Biochemist: The target is a TfoX/Sxy family protein from Gammaproteobacteria: MKLRDMKGLGPKTEQQLMAIGIQSPEDLKRIGAVPVFLQLQRTRGTAVSLNFLYALVGAIENKSWQEIAKTEKSRLIQELEGYKEFANHNQDGDSHFTW

The starting antibody Fv, with its heavy chain (HC) and light chain (LC) each numbered sequentially, is: VH: QVQLVQSGAEVKKPGASVKVSCKASGYDFTSRSITWVRQAPGQGLEWMGWITSEYDFTNYAQRLQGRVTMTTDTSTSTAYMELRSLRSDDTAVYYCARKRFYFGGGFTVGLDPWGQGTLVTVSS VL: DIQMTQSPSSLSASVGDRVTITCRASQSSKYGLNWYQQKPGKAPKLLISATSILQSGVPSRFSGSGSGTDFTLTISSLQPDDFATYYCQQSSDITWTFGQGTKLEIK

This is the structural model for those sequences.
Amino acid sequence: MKLRDMKGLGPKTEQQLMAIGIQSPEDLKRIGAVPVFLQLQRTRGTAVSLNFLYALVGAIENKSWQEIAKTEKSRLIQELEGYKEFANHNQDGDSHFTW
Amino acid sequence: QVQLVQSGAEVKKPGASVKVSCKASGYDFTSRSITWVRQAPGQGLEWMGWITSEYDFTNYAQRLQGRVTMTTDTSTSTAYMELRSLRSDDTAVYYCARKRFYFGGGFTVGLDPWGQGTLVTVSS
Amino acid sequence: DIQMTQSPSSLSASVGDRVTITCRASQSSKYGLNWYQQKPGKAPKLLISATSILQSGVPSRFSGSGSGTDFTLTISSLQPDDFATYYCQQSSDITWTFGQGTKLEIK
């Protein structure tokens, strides 16, 4: 099963994920949507929206991004805050996550 | 050093609105949420909600939905909490606080630091 | 919403006493449980995060323990500065809930 075959993902998203070292659905599930989203945001800047985070979560959970946005937004924003604080604490000079 | 400094005490009549400010310093204001908590005289702490400007997101306590509005002004690093249609039971000290995260097997979330508090008195 | 019930609501104790305050949550949270101290006219102060992690500057006489839905704050030997109100707090994915507080008074 390829990344592009996951619910809500396609060939363009697969290419973006592979560019940062996410090679398979198993990699995405092991690392988690929030760290992957933050790495994509780091490399592509502000063009990466929360809808993309919801799509990554939806792909992992086999749910639409709309369902994730409706039911999990508050949790995901709190996790984003937490991961950013963790990165600032431990890896100030590091511009990317290592997988 | 992270500091949160709040606006001064206010006296209001029932039916009015109040807007409390919370000026932050010592960190990147745009990347972190501000949480609001109130405490009526002689009572416990009541969570009101939180706001972050980075994702244009607010999360309000259900009991306050429709009466509360939280906003930010990133140019001044200031968060605001407005409570409308005031009643006498809205008399309280209103606090802003910042989330703080701790790591060890998972996230742990607490509130540190807190602002000094703003007394809002609603009297007829 | 998670509900938090503290016991006791108030407590009288003497300097040097060992004091235990308990907190029961209606459901558990992956974020653990926090304890705050509040003195009259002051903002709350975070004492313990993640059930048992003492915050910087908090004396070692304070400790926290617990799991699931049952949690305990212990002060091993009370000092005059410890007479205050204590709150537990648990967050969920959506909401944050405080216990009703435990007032610790000098006997």

Structural biologist: All the structures and binding changes here are computed predictions, not lab measurements.

Biochemist: The first step edits HC T to S at position 52, HC Y to K at 55 and LC W to L at 96. Does predicted binding improve, suffer or hold?

Structural biologist: It likely suffers. HC Y55 lies against the target's L50, I77 and L80 and hydrogen-bonds to its K84, while the other two residues only graze the target. Lysine plausibly suits neither that greasy patch nor the positive charge, but the variant has no reliable pose to check.

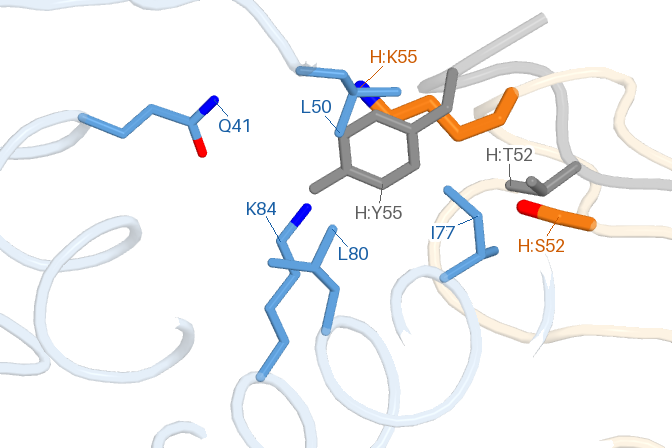
HC Y to K at 55 and T to S at 52 near target L50, I77, L80 and K84, with old side chains gray, new ones orange and target residues blue. The close-ups each come from a single predicted structure, whose polar contacts are dashed; the text follows the consensus of the predictions, so the two can differ.

Biochemist: Would HC R to N at 32, Y to R at 55 and F to L at 57 outcompete the current lead?

Structural biologist: No, it is predicted to lose badly, and its placement is uncertain. The edits remove a salt bridge to target E85 and both rings flanking target I77, so the blame may be shared.

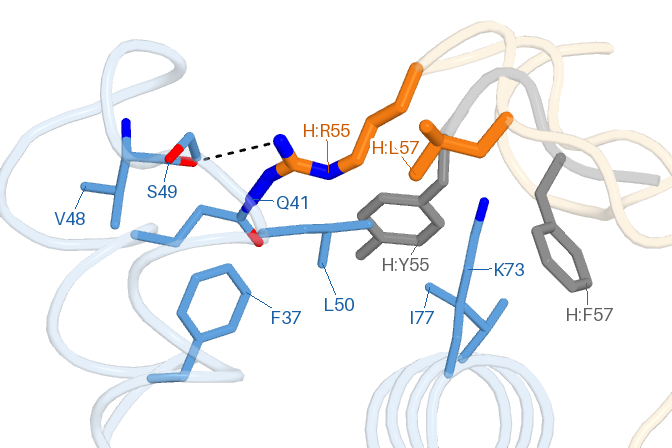
HC Y to R at 55 and F to L at 57, with target L50, K73 and I77.

Biochemist: Would HC S to A at 33, F to H at 103 and V to T at 109 strengthen the grip?

Structural biologist: No, the predicted grip weakens greatly, with no dependable pose. HC S33 hydrogen-bonds to target E81 through both backbone and side chain, and alanine lacks the hydroxyl. The other edits add polarity where HC F103 covers target G82, E85 and F86 and HC V109 meets target Q78.

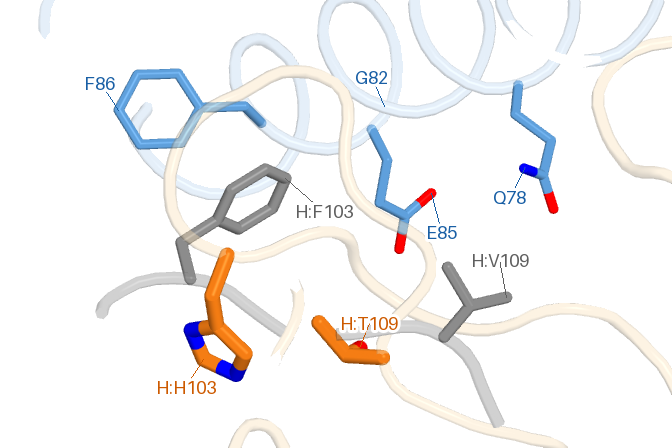
HC F to H at 103 and V to T at 109, with target Q78, G82, E85 and F86.

Biochemist: Is HC S to N at 33, F to P at 103 and F to Y at 107 tighter or looser?

Structural biologist: Looser, by prediction, and the new contacts are unresolved. Asparagine may fit poorly beside target E81, and proline removes a ring while constraining the loop. Tyrosine adds a hydroxyl where HC F107 rests on target E79, G82 and Y83.

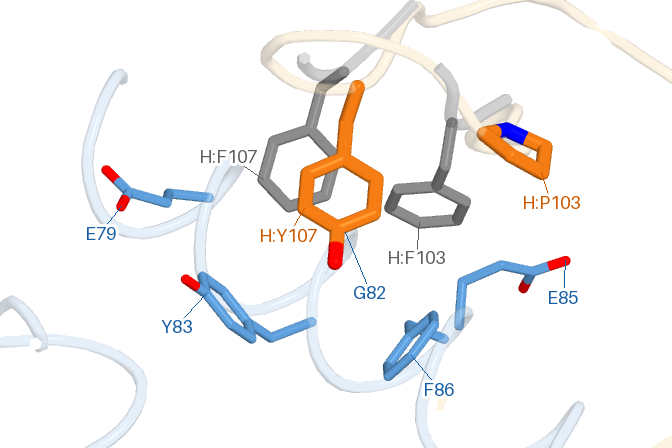
HC F to Y at 107 and F to P at 103, with target E79, G82, Y83 and F86.

Biochemist: Are HC F to L at 107 and LC I to T at 94 likely to make it stickier?

Structural biologist: Yes, likely stickier, and this becomes the current lead. HC L107 keeps target E79 and G82 but gives up Y83, so a ring seems unnecessary there. LC 94 loses its faint touch on target S74. These contacts don't explain the gain.

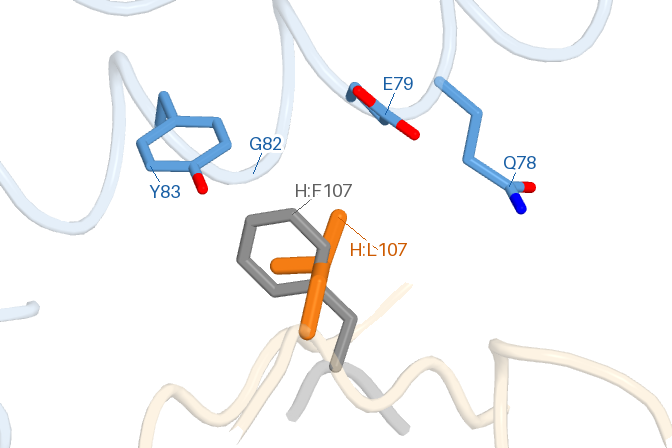
HC F to L at 107, with target Q78, E79, G82 and Y83.

Biochemist: What is your estimate for HC S to N at 33, R to E at 98 and F to Q at 103?

Structural biologist: Binding is likely much impaired, and no clear pose emerges. The serine bonded to target E81 goes, as does the ring that now lies against target Y83 and F86. HC R98 makes no lasting target contact, though reversing its charge could disturb the base of CDR-H3.

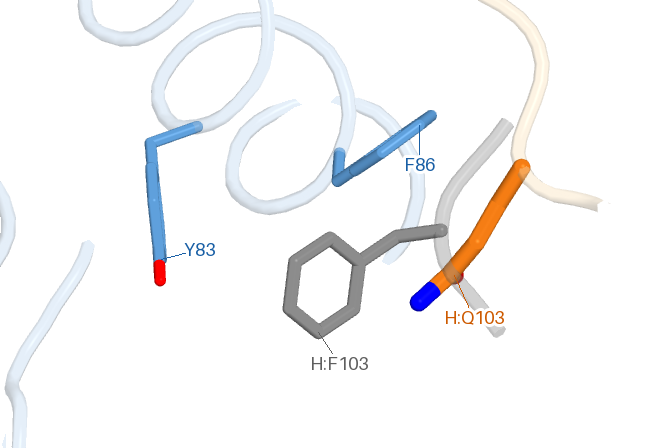
HC F to Q at 103, with target Y83 and F86.

Biochemist: Would HC G to F at 26 with W to Y at 50 beat the current lead?

Structural biologist: No, plausibly it would lose. HC W50 covers target S74 and I77, whereas the smaller tyrosine only brushes S74. HC 26 stays off the target either way. A new hydrogen bond from HC T52 to target E81 apparently doesn't make up the difference.

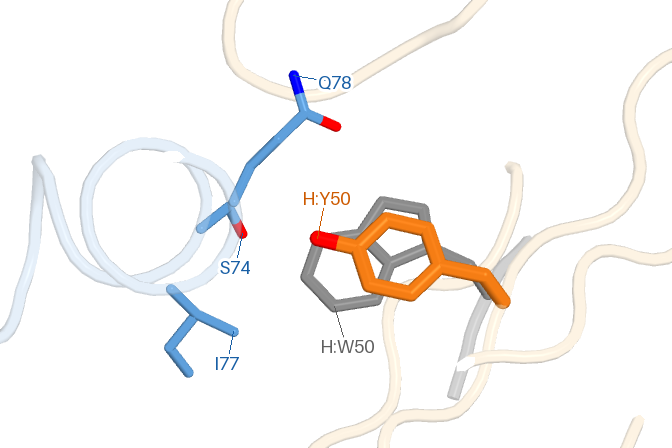
HC W to Y at 50, with target S74, I77 and Q78.

Biochemist: Would HC S to P at 31 and F to S at 101 firm up the hold?

Structural biologist: No, the modelled hold weakens. HC F101 spreads over target Q78, E81, G82 and E85, a surface serine hardly reaches. HC S33 also loses its backbone bond to E81, and HC K99 its bond to Q78. HC 31 only skims E81 before and after, so I suspect the missing ring.

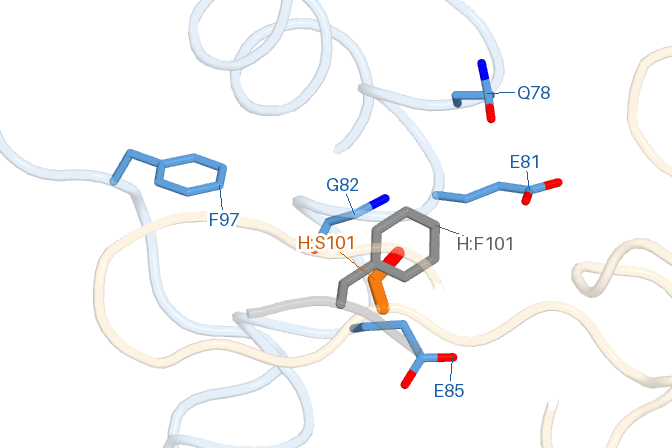
HC F to S at 101, with target Q78, E81, G82 and E85.

Biochemist: Tighter or looser with HC S to P at 33, F to M at 101 and L to I at 107?

Structural biologist: Predicted to be far looser, without a trustworthy pose. Proline has neither a hydroxyl nor a backbone NH to offer target E81. Methionine gives up a flat face over target G82, and isoleucine branches differently beside target E79. Any of these could contribute.

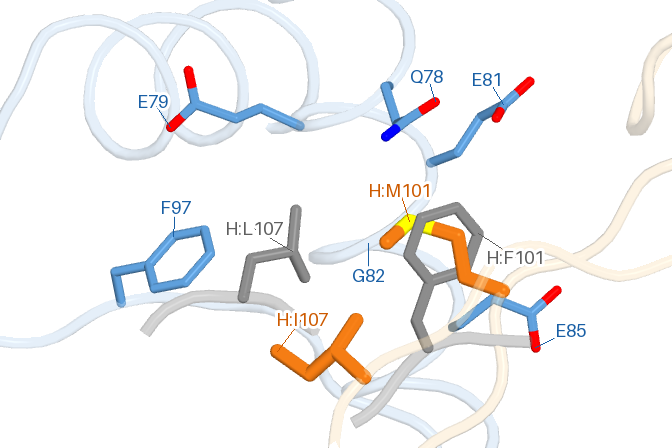
HC F to M at 101 and L to I at 107, with target Q78, E79, E81 and G82.

Biochemist: Would HC E to Y at 54 and LC Y to D at 31 make it stickier?

Structural biologist: No, likely less sticky. HC 54 trades its salt bridge with target K84 for a hydrogen bond, and LC 31 loses light contact with target R75, Q78 and E79. Those losses seem to outweigh a new bond from LC W96 to Q78.

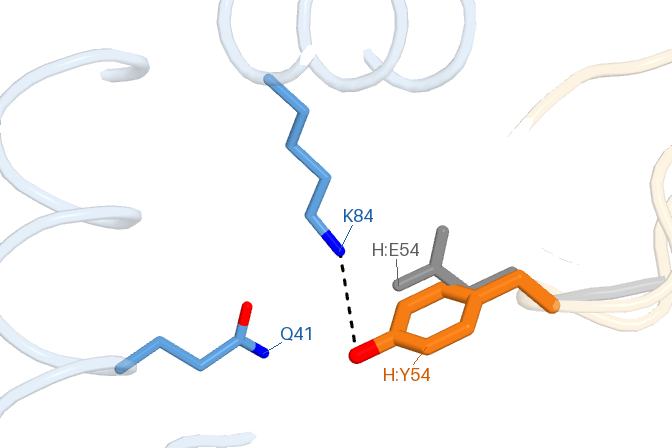
HC E to Y at 54, with target Q41 and K84.

Biochemist: How should binding respond to HC S to K at 33, K to N at 99 and F to I at 103?

Structural biologist: It likely drops steeply, and the complex can't be placed with confidence. HC S33 and K99 both engage target E81, and K99 also bonds to target Q78. Replacing both, along with the ring on target Y83 and F86, probably dismantles too much.

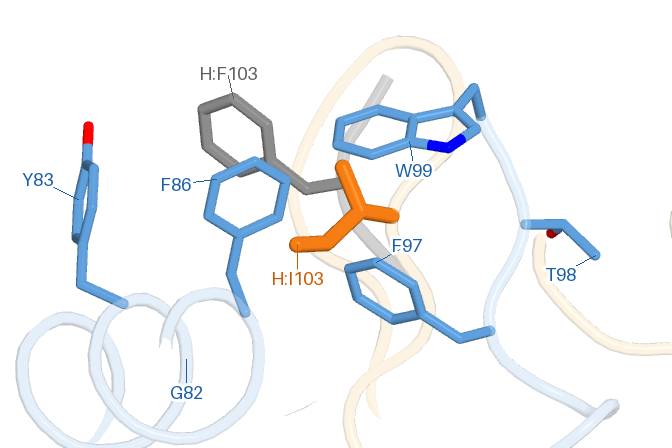
HC F to I at 103, with target G82, Y83 and F86.

Biochemist: Would HC T to S at 52, F to H at 57 and F to Y at 101 outcompete the current lead?

Structural biologist: Yes, plausibly it would, and all three carry forward. HC H57 keeps contact with target K73, S74 and I77 and adds a hydrogen bond to S74. HC Y101 keeps its footprint and adds one to target E81, which HC S52 now grazes. Rings with polar groups seem to suit these sites, even though HC N59 loses its bond to S74 and HC K99 its salt bridge to E81.

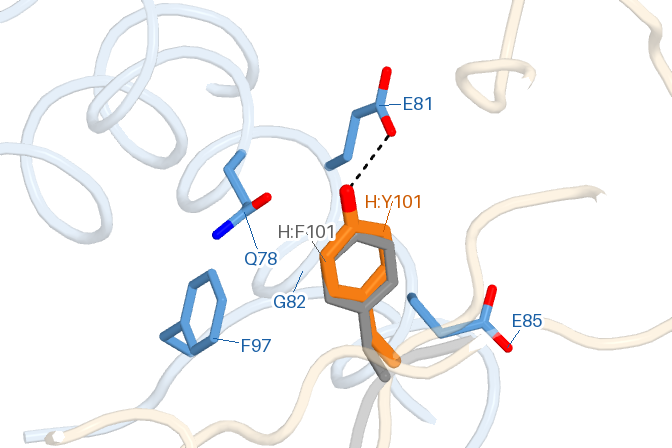
HC F to Y at 101, with target Q78, E81, G82 and E85.

Biochemist: Would HC Y to E at 101 and V to P at 109 strengthen the grip?

Structural biologist: No, the computed grip is far weaker. Glutamate leaves target Q78, E81 and G82 and bonds to target H89, but sits near the like-charged target E85, which probably repels it. HC P109 loses Q78, and HC F103 and L107 both lift off G82.

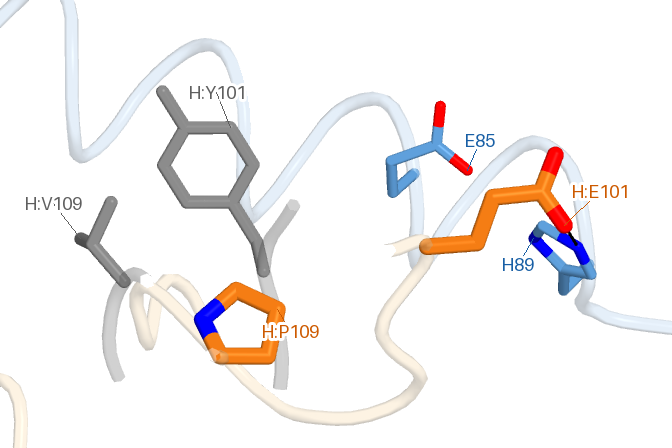
HC Y to E at 101 and V to P at 109, with target E85 and H89 and the old binder overlaid on the new pose.

Biochemist: Is HC Y to L at 101, with LC K to A at 30 and S to G at 91, tighter or looser?

Structural biologist: Much looser in the prediction. HC L101 reaches only target E81 and G82, with no hydrogen bond. LC A30 escapes a like charge at target R75 but forfeits a salt bridge to target E79, and LC G91 loses a slight touch on target Q78. HC S33 and K99 each lose a hydrogen bond too, suggesting a wider loosening.

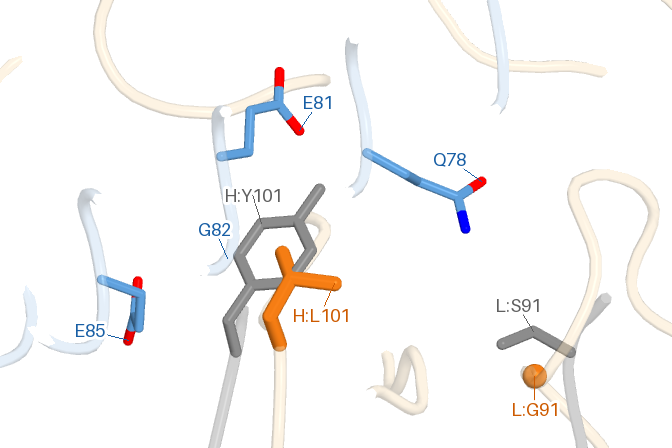
HC Y to L at 101 and LC S to G at 91, with target Q78, E81, G82 and E85.

Biochemist: Are HC K to H at 99 and G to R at 104 likely to add stickiness?

Structural biologist: Yes, likely stickier, so this is now the current lead. HC H99 retains the hydrogen bond to target Q78, and HC R104 just reaches target T98. The pose shifts: HC S33 gains a bond to Q78, HC S52 bonds to target E81 and HC Y55 leans on it, while CDR-H3 sheds some contact with target G82, E85 and F86. The richer polar network may explain the gain, but neither edit is isolated.

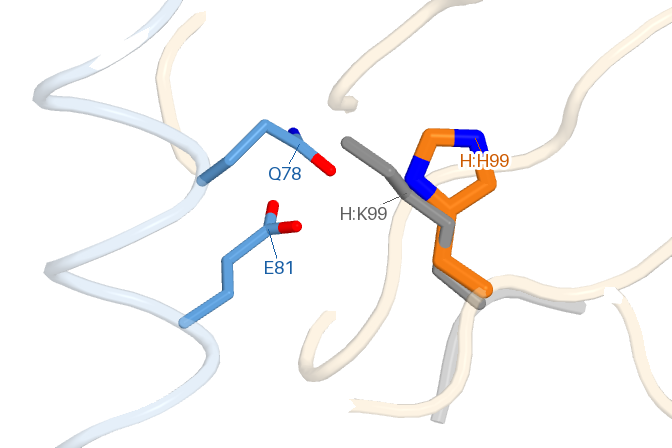
HC K to H at 99, with target Q78 and E81.

Biochemist: Do HC S to A at 53 and LC W to Y at 96 improve, impair or maintain binding?

Structural biologist: They likely maintain it, and the current lead stays. HC 53 has no stable target contact either way. LC Y96 adds a hydrogen bond to target Q78 and LC T94 meets target S74 and R75, but HC Y55 slips off target E81. The changes may cancel.

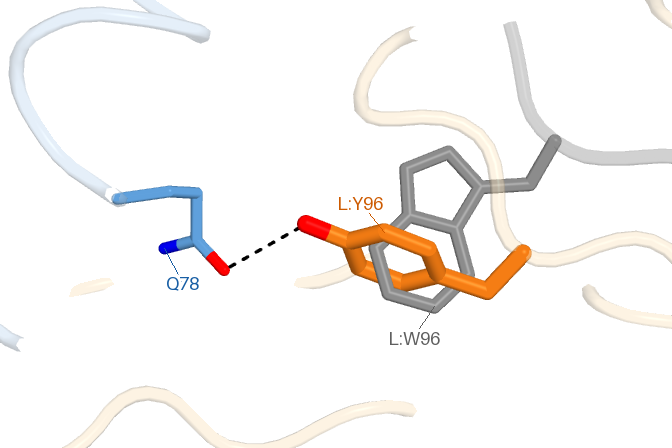
LC W to Y at 96, with target Q78.

Biochemist: Would HC H to T at 99 and Y to K at 101 outcompete the current lead?

Structural biologist: No, it is expected to lose heavily. HC K101 forms a salt bridge with target E81 and hydrogen bonds to target Q78 and E85, but the pose moves, and HC 99 and S33 both lose their bonds to Q78. Complementary charge apparently can't replace the two rings.

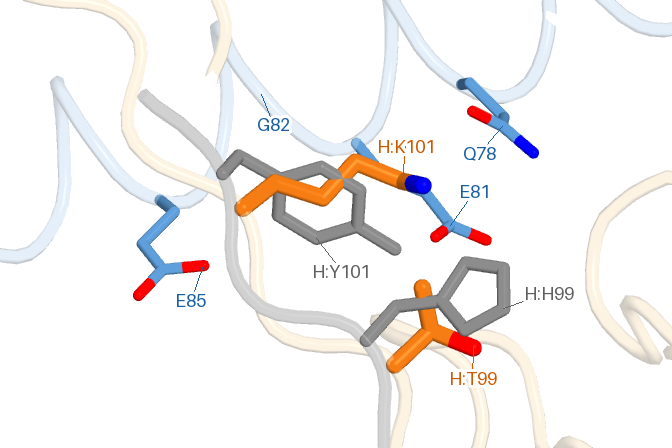
HC Y to K at 101 and H to T at 99, with target Q78, E81, G82 and E85.

Biochemist: Which design is best overall?

Structural biologist: The one from step 15, predicted to bind far better than the start, with a confidently modelled interface. It carries HC S52, H57, H99, Y101, R104 and L107, plus LC T94: VH: QVQLVQSGAEVKKPGASVKVSCKASGYDFTSRSITWVRQAPGQGLEWMGWISSEYDHTNYAQRLQGRVTMTTDTSTSTAYMELRSLRSDDTAVYYCARHRYYFRGGLTVGLDPWGQGTLVTVSS VL: DIQMTQSPSSLSASVGDRVTITCRASQSSKYGLNWYQQKPGKAPKLLISATSILQSGVPSRFSGSGSGTDFTLTISSLQPDDFATYYCQQSSDTTWTFGQGTKLEIK

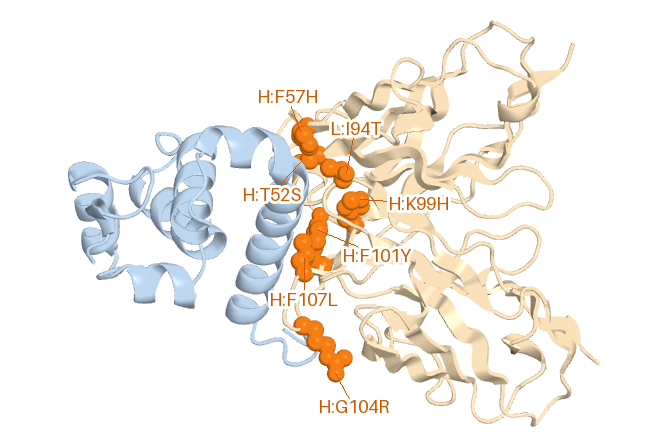
The final complex, with the target pale blue, the binder pale orange and side chains that differ from the start as orange spheres.

Biochemist: What does this target want from a binder?

Structural biologist: The predictions favor a heavy-chain grip on the target's helix from K73 to E85. Aromatic HC W50, Y55 and H57 surround target I77, and HC Y101, F103 and L107 cover target Q78 to Y83, with leucine sufficient at 107. Target Q78 and E81 take hydrogen bonds from small HC S33 and S52 and from HC H99 and Y101. Acidic HC E54 pairs with target K84, and basic HC R32 with target E85.

The predictions disfavor positive charge at HC 55, a smaller ring at HC 50, anything non-aromatic at HC 101, and the replacements tried for HC S33 and F103. Those last two always change together with other residues, as does every edit here, so individual preferences remain inferences. The clearest pattern is to keep the rings and add hydrogen bonds around them.